# Substitutions in a nanobody against a Streptomyces sulfurtransferase

The target is a rhodanese-related sulfurtransferase from Streptomyces, or possibly one domain of it.

Target sequence: MRFVQAWYAANCDGEWEHEFGIKMATSDNPGWHIEIDVSETELEGVPVERVRRALPEGGWMISWSDGVVFQAACSPLALCYVDEFFRELVEDAVKGNPLP

Starting nanobody, numbered sequentially along the chain: EVQLVESGGGVVQPGGSLRLSCAASGFSFKFYDMHWVRQAPGKGPEWVSSISGILGIALYADSVKGRFTISRDNSKNTLYLQMNSLRPEDTALYYCARTKPIGEDDYGPEPELEYSSQGTLVTVSS

Here is the predicted structure of the unmutated complex.
């Protein structure tokens, strides 16, 4: 979660963090659920279709966004893949390569 | 409309190599997991390999590990399968596929696949 942590810190400007933020919780799948508010960030209005991904060693993740909240669910050891997915998504948006 | 078009099949001797391509259009290719599935004559479909969208993680069936390499070029919307050390049992019609998007109430653990309509034939024979 290094990228998500740094991204959050970069968006803290004295105003954004009072309305928006990040929620992480365990789930009984088992695994994790992550919600990231993306309003007033480079990901605002960028849709991500809900797709389940197979990962090594029987891991999995699901990611989606309506352009207001990015969400992910993943298996217990897959947080690093959620972090990397979010990083790639942000990098694409900064380069001006919007998702269709 | 989603389109997947394979090419690169042919006839090759045992021990030979082929490279399959799958040209994709009509969707955001880089976000989708892509797959190769094959169907030998008189048999059901057999999953061969998958590569994750953004992450680029490759997975292989035990029967092809060490011989086949899946790859993708997101700038060209193209999926590849490099097949080395081919055996007669690799003879099949090879299809590419994408993982089907799931609905908000779809929570199933197994991904569903959307296949190409044609496939490309690989024949391994002496």
């Amino acid at each position: 979660m290094r990228f998500v942590q740094a991204w959050y810190a970069a968006n803290c400007d004295g105003e954004w963090e009072h309305e928006f933020g990040i929620k992480m919780a365990t789930s009984d799948n088992p695994g994790w659920h992550i919600e990231i508010d993306v309003s007033e960030t480079e990901l605002e209005g960028v849709p991500v279709e809900r797709v389940r991904r197979a990962l090594p060693e029987g891991g999995w993740m699901i990611s989606w966004s309506d352009g207001v909240v990015f969400q992910a669910a993943c298996s217990p050891l897959a947080l690093c893949y959620v972090d990397e997915f979010f990083r790639e998504l942000v990098e694409d948006a900064v380069k001006g390569n919007p998702l269709p | 409309e989603v389109q997947l078009v394979e090419s690169g099949g042919g006839v090759v001797q045992p021990g030979g190599s082929l490279r399959l391509s799958c040209a994709a259009s009509g969707f955001s290719f880089k976000f989708y997991d892509m797959h190769w599935v094959r169907q030998a004559p008189g048999k059901g479909p057999e999953w061969v390999s998958s590569i994750s969208g953004i992450l680029g993680i490759a997975l292989y069936a035990d029967s092809v590990k060490g011989r086949f390499t899946i790859s993708r070029d997101n700038s060209k919307n193209t999926l590849y399968l490099q097949m080395n050390s081919l055996r007669p049992e690799d003879t099949a019609l090879y299809y590419c596929a994408r993982t089907k998007p799931i609905g908000e109430d779809d929570y199933g653990p197994e991904p569903e696949l959307e296949y190409s309509s044609q496939g490309t034939l690989v024949t391994v024979s002496s």

All structures and changes in binding described here are computed predictions, with no measurement behind them.

## D33→E + P101→L

Q: What happens when the nanobody takes D33→E + P101→L?

A: The variant scores below the starting design, which remains the current lead. Binder D33 lies against target R53, forms a salt bridge with it and hydrogen-bonds to the backbone of target A54. Binder P101 only grazes target E49, R50 and V51. A longer acid may fit less well at 33, but the variant has no reliable pose, and the lost proline could also be responsible.

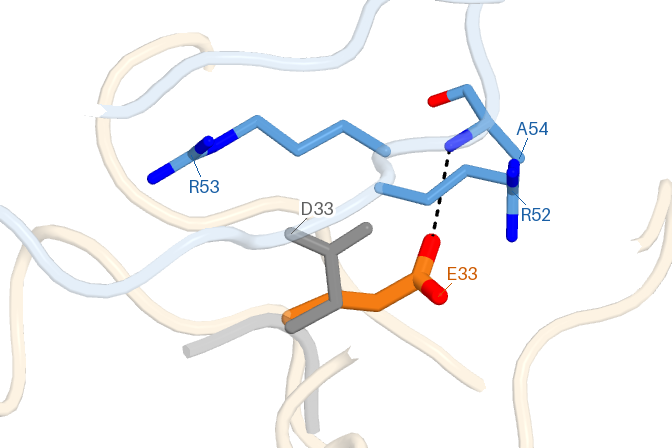
D33→E beside target R52, R53 and A54, with the old side chain gray, the new one orange and target residues blue. Here and below, any dashes link polar atoms that lie close in one sampled model; the description keeps to bonds found in a majority of the models.

## F31→V + T99→Q

Q: How does F31→V + T99→Q fare?

A: Predicted affinity is lower, and the pair is dropped. In the current lead, F31 rests on target L89 and makes a backbone hydrogen bond to target R53, while binder T99 sits against target V51. Valine offers less nonpolar surface and glutamine needs more room, though the model is too uncertain to show whether either matters.

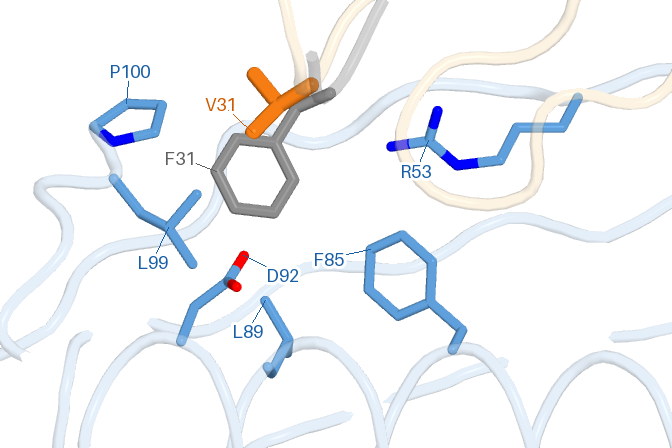
F31→V among target residues including R53, F85, L89 and D92.

## I54→P + I102→V

Q: What comes of replacing two isoleucines, I54→P + I102→V?

A: This variant scores below the current lead. Binder I54 contacts target F85 and E88 on a helix. Binder I102 lies against target R50 and I62 and shares a backbone-to-backbone hydrogen bond with R50. Both replacements are smaller and proline restricts the backbone, so packing may suffer, but no dependable structure confirms this.

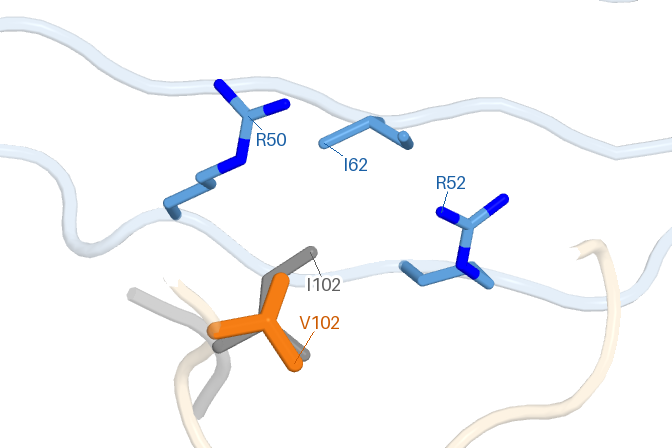
I102→V with target R50, R52 and I62.

## G103→A

Q: Does G103→A change the prediction?

A: It scores about level with the current lead, so glycine stays. Both glycine and alanine make a backbone hydrogen bond to target R50. That bond needs no side chain, which may be why an added methyl group matters so little.

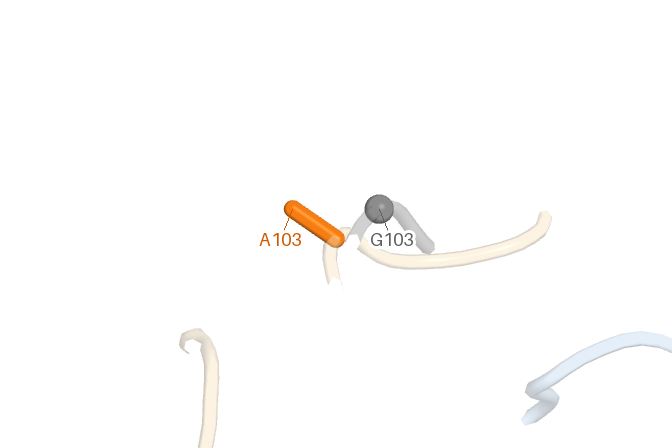
G103→A, with no target residue close enough to draw.

## F31→V + E104→D

Q: What is the effect of F31→V + E104→D?

A: Predicted affinity is about the same, and neither substitution is kept. Binder F31 contacts target R53 and L89, whereas E104 only brushes target R50. Where their replacements sit is uncertain. Since valine is tolerated here, suspicion for the earlier F31→V + T99→Q loss shifts toward position 99, although E104→D could be masking a cost.

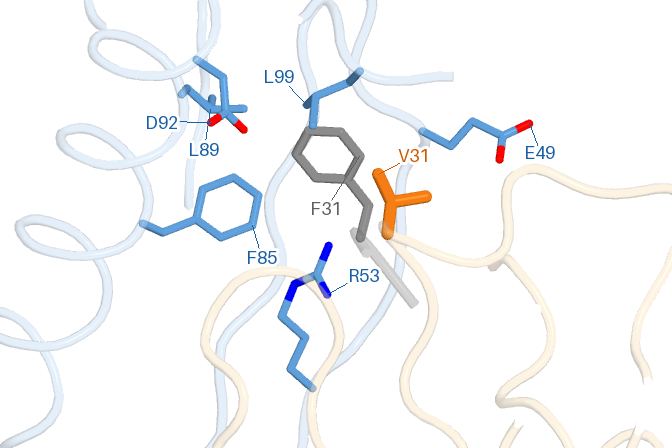
F31→V with nearby target residues, including R53, F85 and L89.

## Y32→H + T99→I

Q: Where does Y32→H + T99→I land?

A: It scores below the current lead. Binder Y32 hydrogen-bonds to target E49 and lies against both E49 and V51, and binder T99 shares the V51 contact. The new complex cannot be placed with confidence. Histidine may fall short of E49, or position 99 may resist side chains larger than threonine, which would also fit the glutamine result.

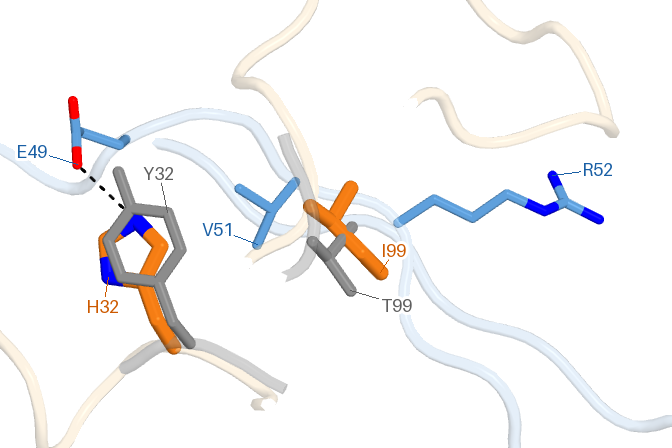
Y32→H + T99→I near target E49, V51 and R52.

## I102→Q + Y107→N

Q: How do two amide side chains, I102→Q + Y107→N, compare?

A: Predicted affinity is lower than for the current lead. Binder I102 is seated on target R50 and I62, while Y107 hardly reaches target N29 and R50. Both variants that replace I102 have lost ground, hinting that its nonpolar bulk suits the site. Each carries a second substitution, however, and neither has a trustworthy pose.

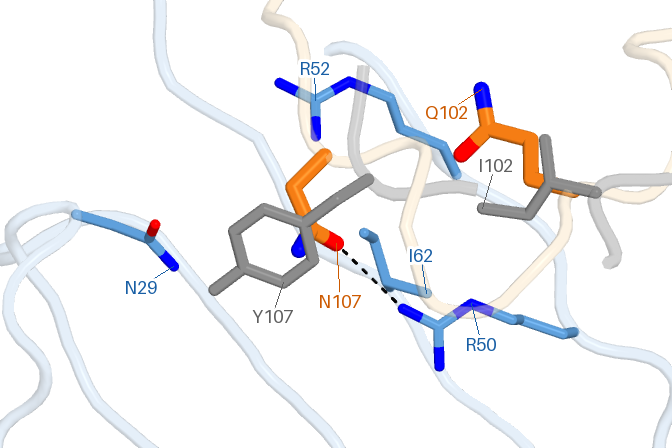
I102→Q + Y107→N with target N29, R50, R52 and I62.

## Y107→E

Q: What does Y107→E do by itself?

A: Predicted affinity is essentially unchanged, and the current lead stands. The binder's tyrosine has only glancing contact with target N29 and R50, and the glutamate's placement is unresolved. Tolerance of so different a side chain suggests that position 107 contributes little in this design.

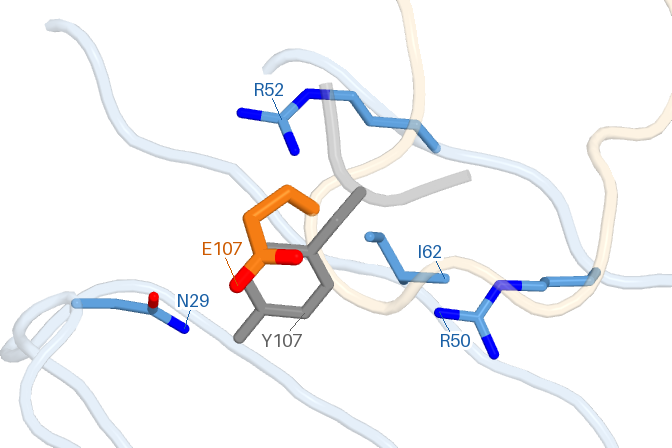
Y107→E alongside target N29, R50, R52 and I62.

## S28→V + Y32→R

Q: How does the design respond to S28→V + Y32→R?

A: The variant scores on a par with the current lead and is not adopted. Binder S28 has no steady partner, while Y32 engages target E49 and V51. Arginine might replace the tyrosine's hydrogen bond with an attraction to the acidic E49, but without a firm pose that is conjecture.

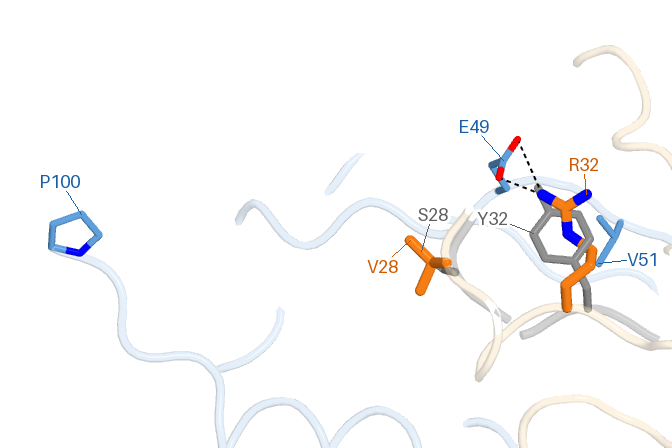
S28→V + Y32→R with target E49, V51 and P100.

## D33→G + P109→I

Q: What follows from D33→G + P109→I?

A: Predicted affinity is lower, so both are discarded. Glycine lacks the carboxylate that binder D33 presents to target R53 and the A54 backbone. Binder P109 makes a backbone hydrogen bond to target R52. The variant's contacts are uncertain, but losses with both glutamate and glycine at 33 are consistent with a preference for aspartate, without isolating it.

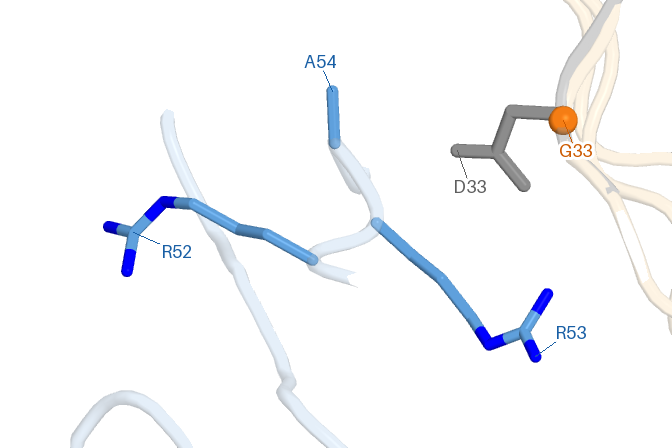
D33→G near target R52, R53 and A54, with the variant laid onto the earlier design's pose.

## L55→G + G108→D

Q: What is the result of L55→G + G108→D in the nanobody?

A: The variant scores above the current lead and takes its place. Binder L55 lies against target Y81, E84 and F85, whereas G55 only skims target P56 and Y81. Position 108 scarcely touches target R52 before or after.

Contacts also shift elsewhere. Binder K30 and F31 now rest on target E88, and K30 forms a salt bridge with it. Binder D33 loses its salt bridge to target R53, I54 leaves target E88, and I57 leaves target Y81. Removing the leucine may let the nanobody settle differently against the helix, though this variant cannot separate the two substitutions.

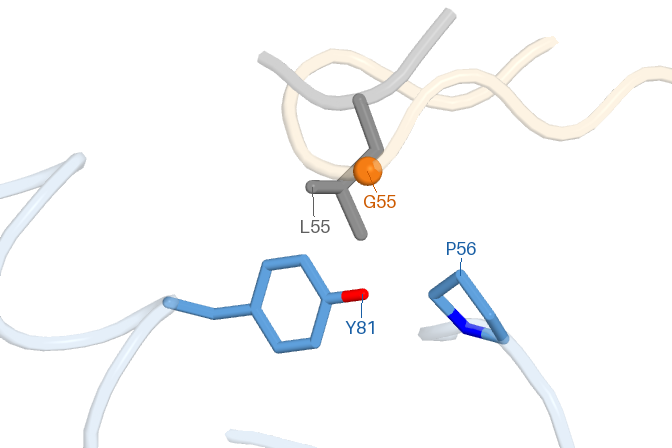
Binder L55→G near target P56 and Y81, with the old binder laid onto the new pose.

## G55→L + I57→K

Q: How does G55→L + I57→K turn out?

A: It scores far below the current lead. Binder G55 makes only faint contact with target P56 and Y81, while I57 rests on target L55 and P56. Lysine would bring a charge to that nonpolar patch, and restoring leucine may undo the recent shift. No convincing pose emerges to test either idea.

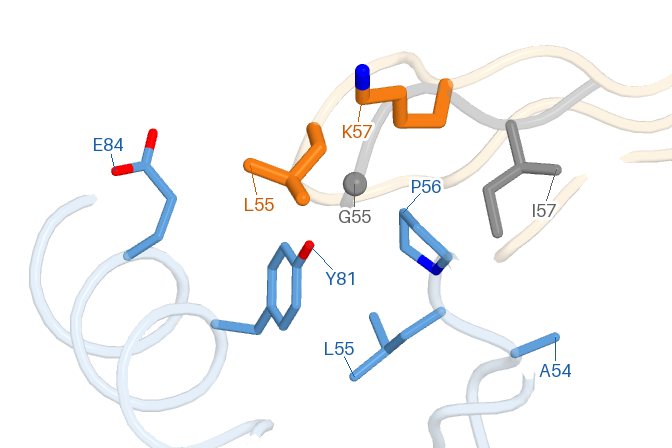
G55→L + I57→K with target A54, L55, P56, Y81 and E84.

## I54→L + I57→M

Q: What about the nonpolar exchanges I54→L + I57→M?

A: Predicted affinity is lower, and both isoleucines stay. In the current lead, I54 touches target L55, Y81, E84 and F85, but leucine keeps only F85. At binder position 57, methionine retains target L55 and trades P56 for A54. Thinner packing at binder position 54 is a plausible cause, suggesting that shape matters even among nonpolar residues, though methionine may share the blame.

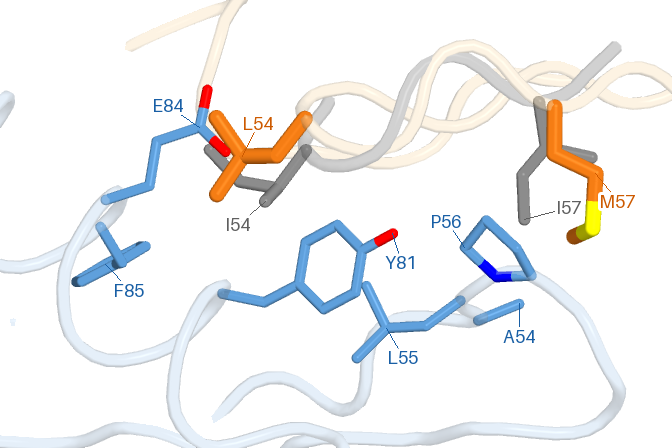
I54→L + I57→M with target A54, L55, P56, Y81, E84 and F85.

## G55→L + P109→G

Q: How does G55→L + P109→G compare?

A: The pair scores below the current lead. Binder L55 regains target Y81, E84 and F85, and G109 makes a backbone hydrogen bond to target R52, which the proline now only grazes. Binder Y32 gains packing with target E49, D33 recovers its salt bridge with target R53, and I54 returns to target E88.

In exchange, binder K30 and F31 stop packing against E88, and D33 loses its bond to the target A54 backbone. This partial return to the starting arrangement occurs with D108 still present, which points toward position 55 as the source of the earlier shift.

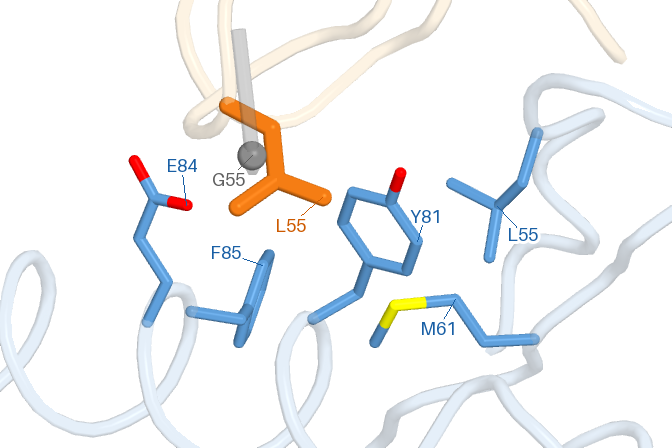
G55→L near target L55, M61, Y81, E84 and F85, with the old binder laid onto the new pose.

## D105→S

Q: Does D105→S make a difference?

A: Predicted affinity holds about steady, and aspartate is retained. Binder D105 just reaches target R50, and serine has no lasting contact. Although their charges are opposite, the aspartate and arginine appear to gain little from such a marginal encounter.

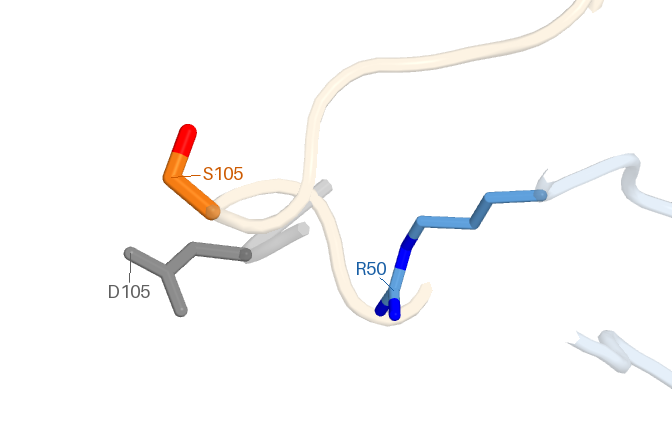
D105→S beside target R50.

## I54→F + Y107→E

Q: What happens with I54→F + Y107→E?

A: Predicted affinity is far higher, and this variant becomes the current lead. Binder F54 keeps the isoleucine's contacts with target E84 and F85 and exchanges target L55 and Y81 for R53 and M61. Binder Y107, which by now lies on target I62 and A73, gives way to a glutamate with no steady contact.

The broad aromatic ring may fill the space between the target's strands and helix more fully. Y107→E alone made little difference earlier, so F54 is the likelier cause, but that comparison used a design in which Y107 sat differently.

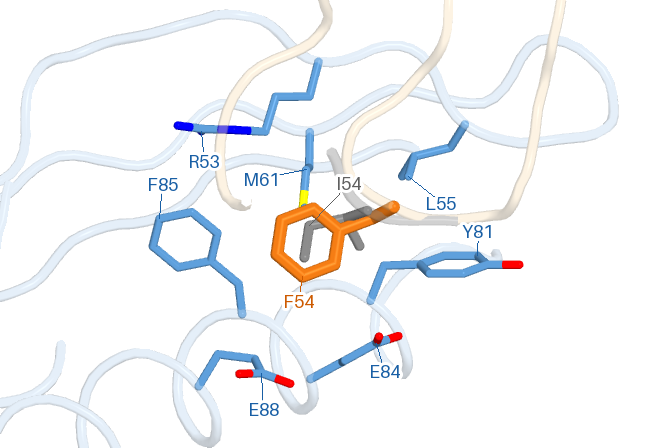
I54→F among target R53, L55, M61, Y81, E84, F85 and E88.

## S28→Y + S52→R

Q: What comes of replacing two serines, S28→Y + S52→R?

A: The variant scores far below the current lead. Binder S28 now sits against target P100, and binder S52 lightly touches target A54. Either larger side chain might crowd the interface, and arginine could bring positive charge near target R53. The modelled complex is too uncertain to decide.

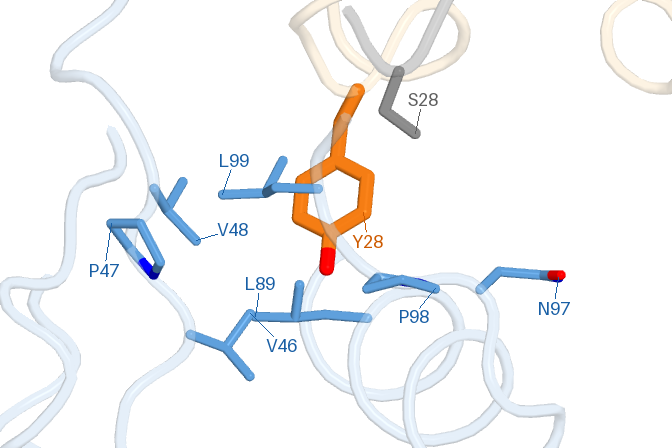
S28→Y with target residues including V48, L89, P98 and L99.

## G53→A

Q: Does G53→A in the nanobody change the prediction?

A: It scores above the current lead and is carried forward. Neither glycine nor alanine has steady contact with the target, so the contacts do not explain the gain. Alanine allows fewer backbone shapes and might steady the loop that presents the neighbouring F54.

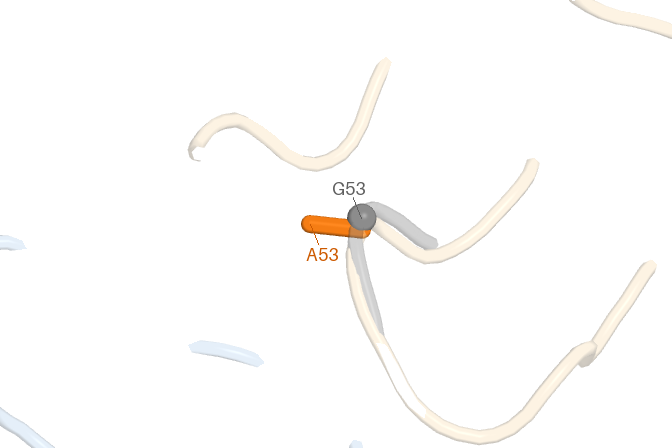
G53→A, with no target residue near enough to show.

## P109→G

Q: What does P109→G do by itself?

A: It scores about even with the current lead, which keeps its proline. Neither residue holds a contact with the target here, although binder I102 loses its packing against target I62. The level result supports leucine as the likelier liability in G55→L + P109→G, with the caveat that the design has changed since.

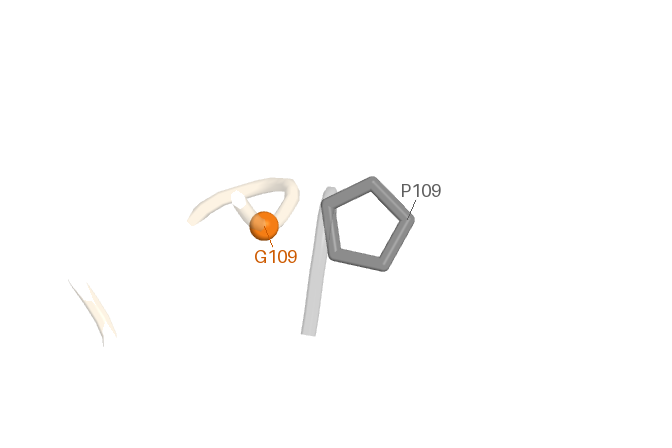
P109→G, with no target residue within drawing range.

## The final design

The best design is the G53→A variant, which scores far above the start and carries G53→A + I54→F + L55→G + Y107→E + G108→D. Its interface is predicted with confidence.

Final sequence: EVQLVESGGGVVQPGGSLRLSCAASGFSFKFYDMHWVRQAPGKGPEWVSSISAFGGIALYADSVKGRFTISRDNSKNTLYLQMNSLRPEDTALYYCARTKPIGEDDEDPEPELEYSSQGTLVTVSS

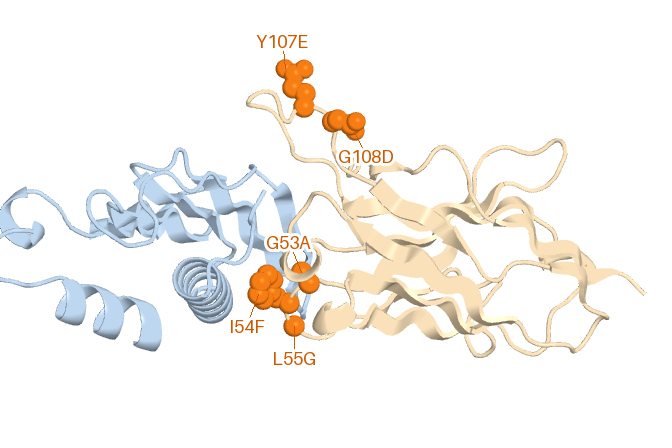
The whole final complex, with the target pale blue, the binder pale orange and side chains that differ from the start as orange spheres.

## What this target wants from a binder

The predictions favor an aromatic side chain at binder position 54, spanning target R53 and M61 on the strands and E84 and F85 on the helix. They favor small neighbours for it, alanine at 53 and glycine at 55, and a nonpolar isoleucine at 57 against target L55 and P56. Of the retained substitutions, only G53→A shows a gain in isolation.

Along the helix, the positive binder K30 pairs with target E88 and D92, while F31 covers target F85, E88 and L89. The short acid of binder D33 meets target R53 and the A54 backbone, and the small S28 fits against target P98 and P100. Binder Y32, T99 and P101 gather around target V51, and R98 forms a salt bridge with target E49. Binder I102 bonds to the backbone of target R50 and touches I62, although that last contact appears dispensable.

Positions 103, 105, 107 and 109 each tolerate a single substitution with little predicted change, and 31 and 32 show some latitude in pairs. The predictions disfavor variants that replace D33 or I102, enlarge T99, put proline or leucine at 54, restore leucine at 55, put lysine or methionine at 57, or add bulk at both 28 and 52. All of these come from paired substitutions, so each is a reason for caution without fixing the blame on one residue.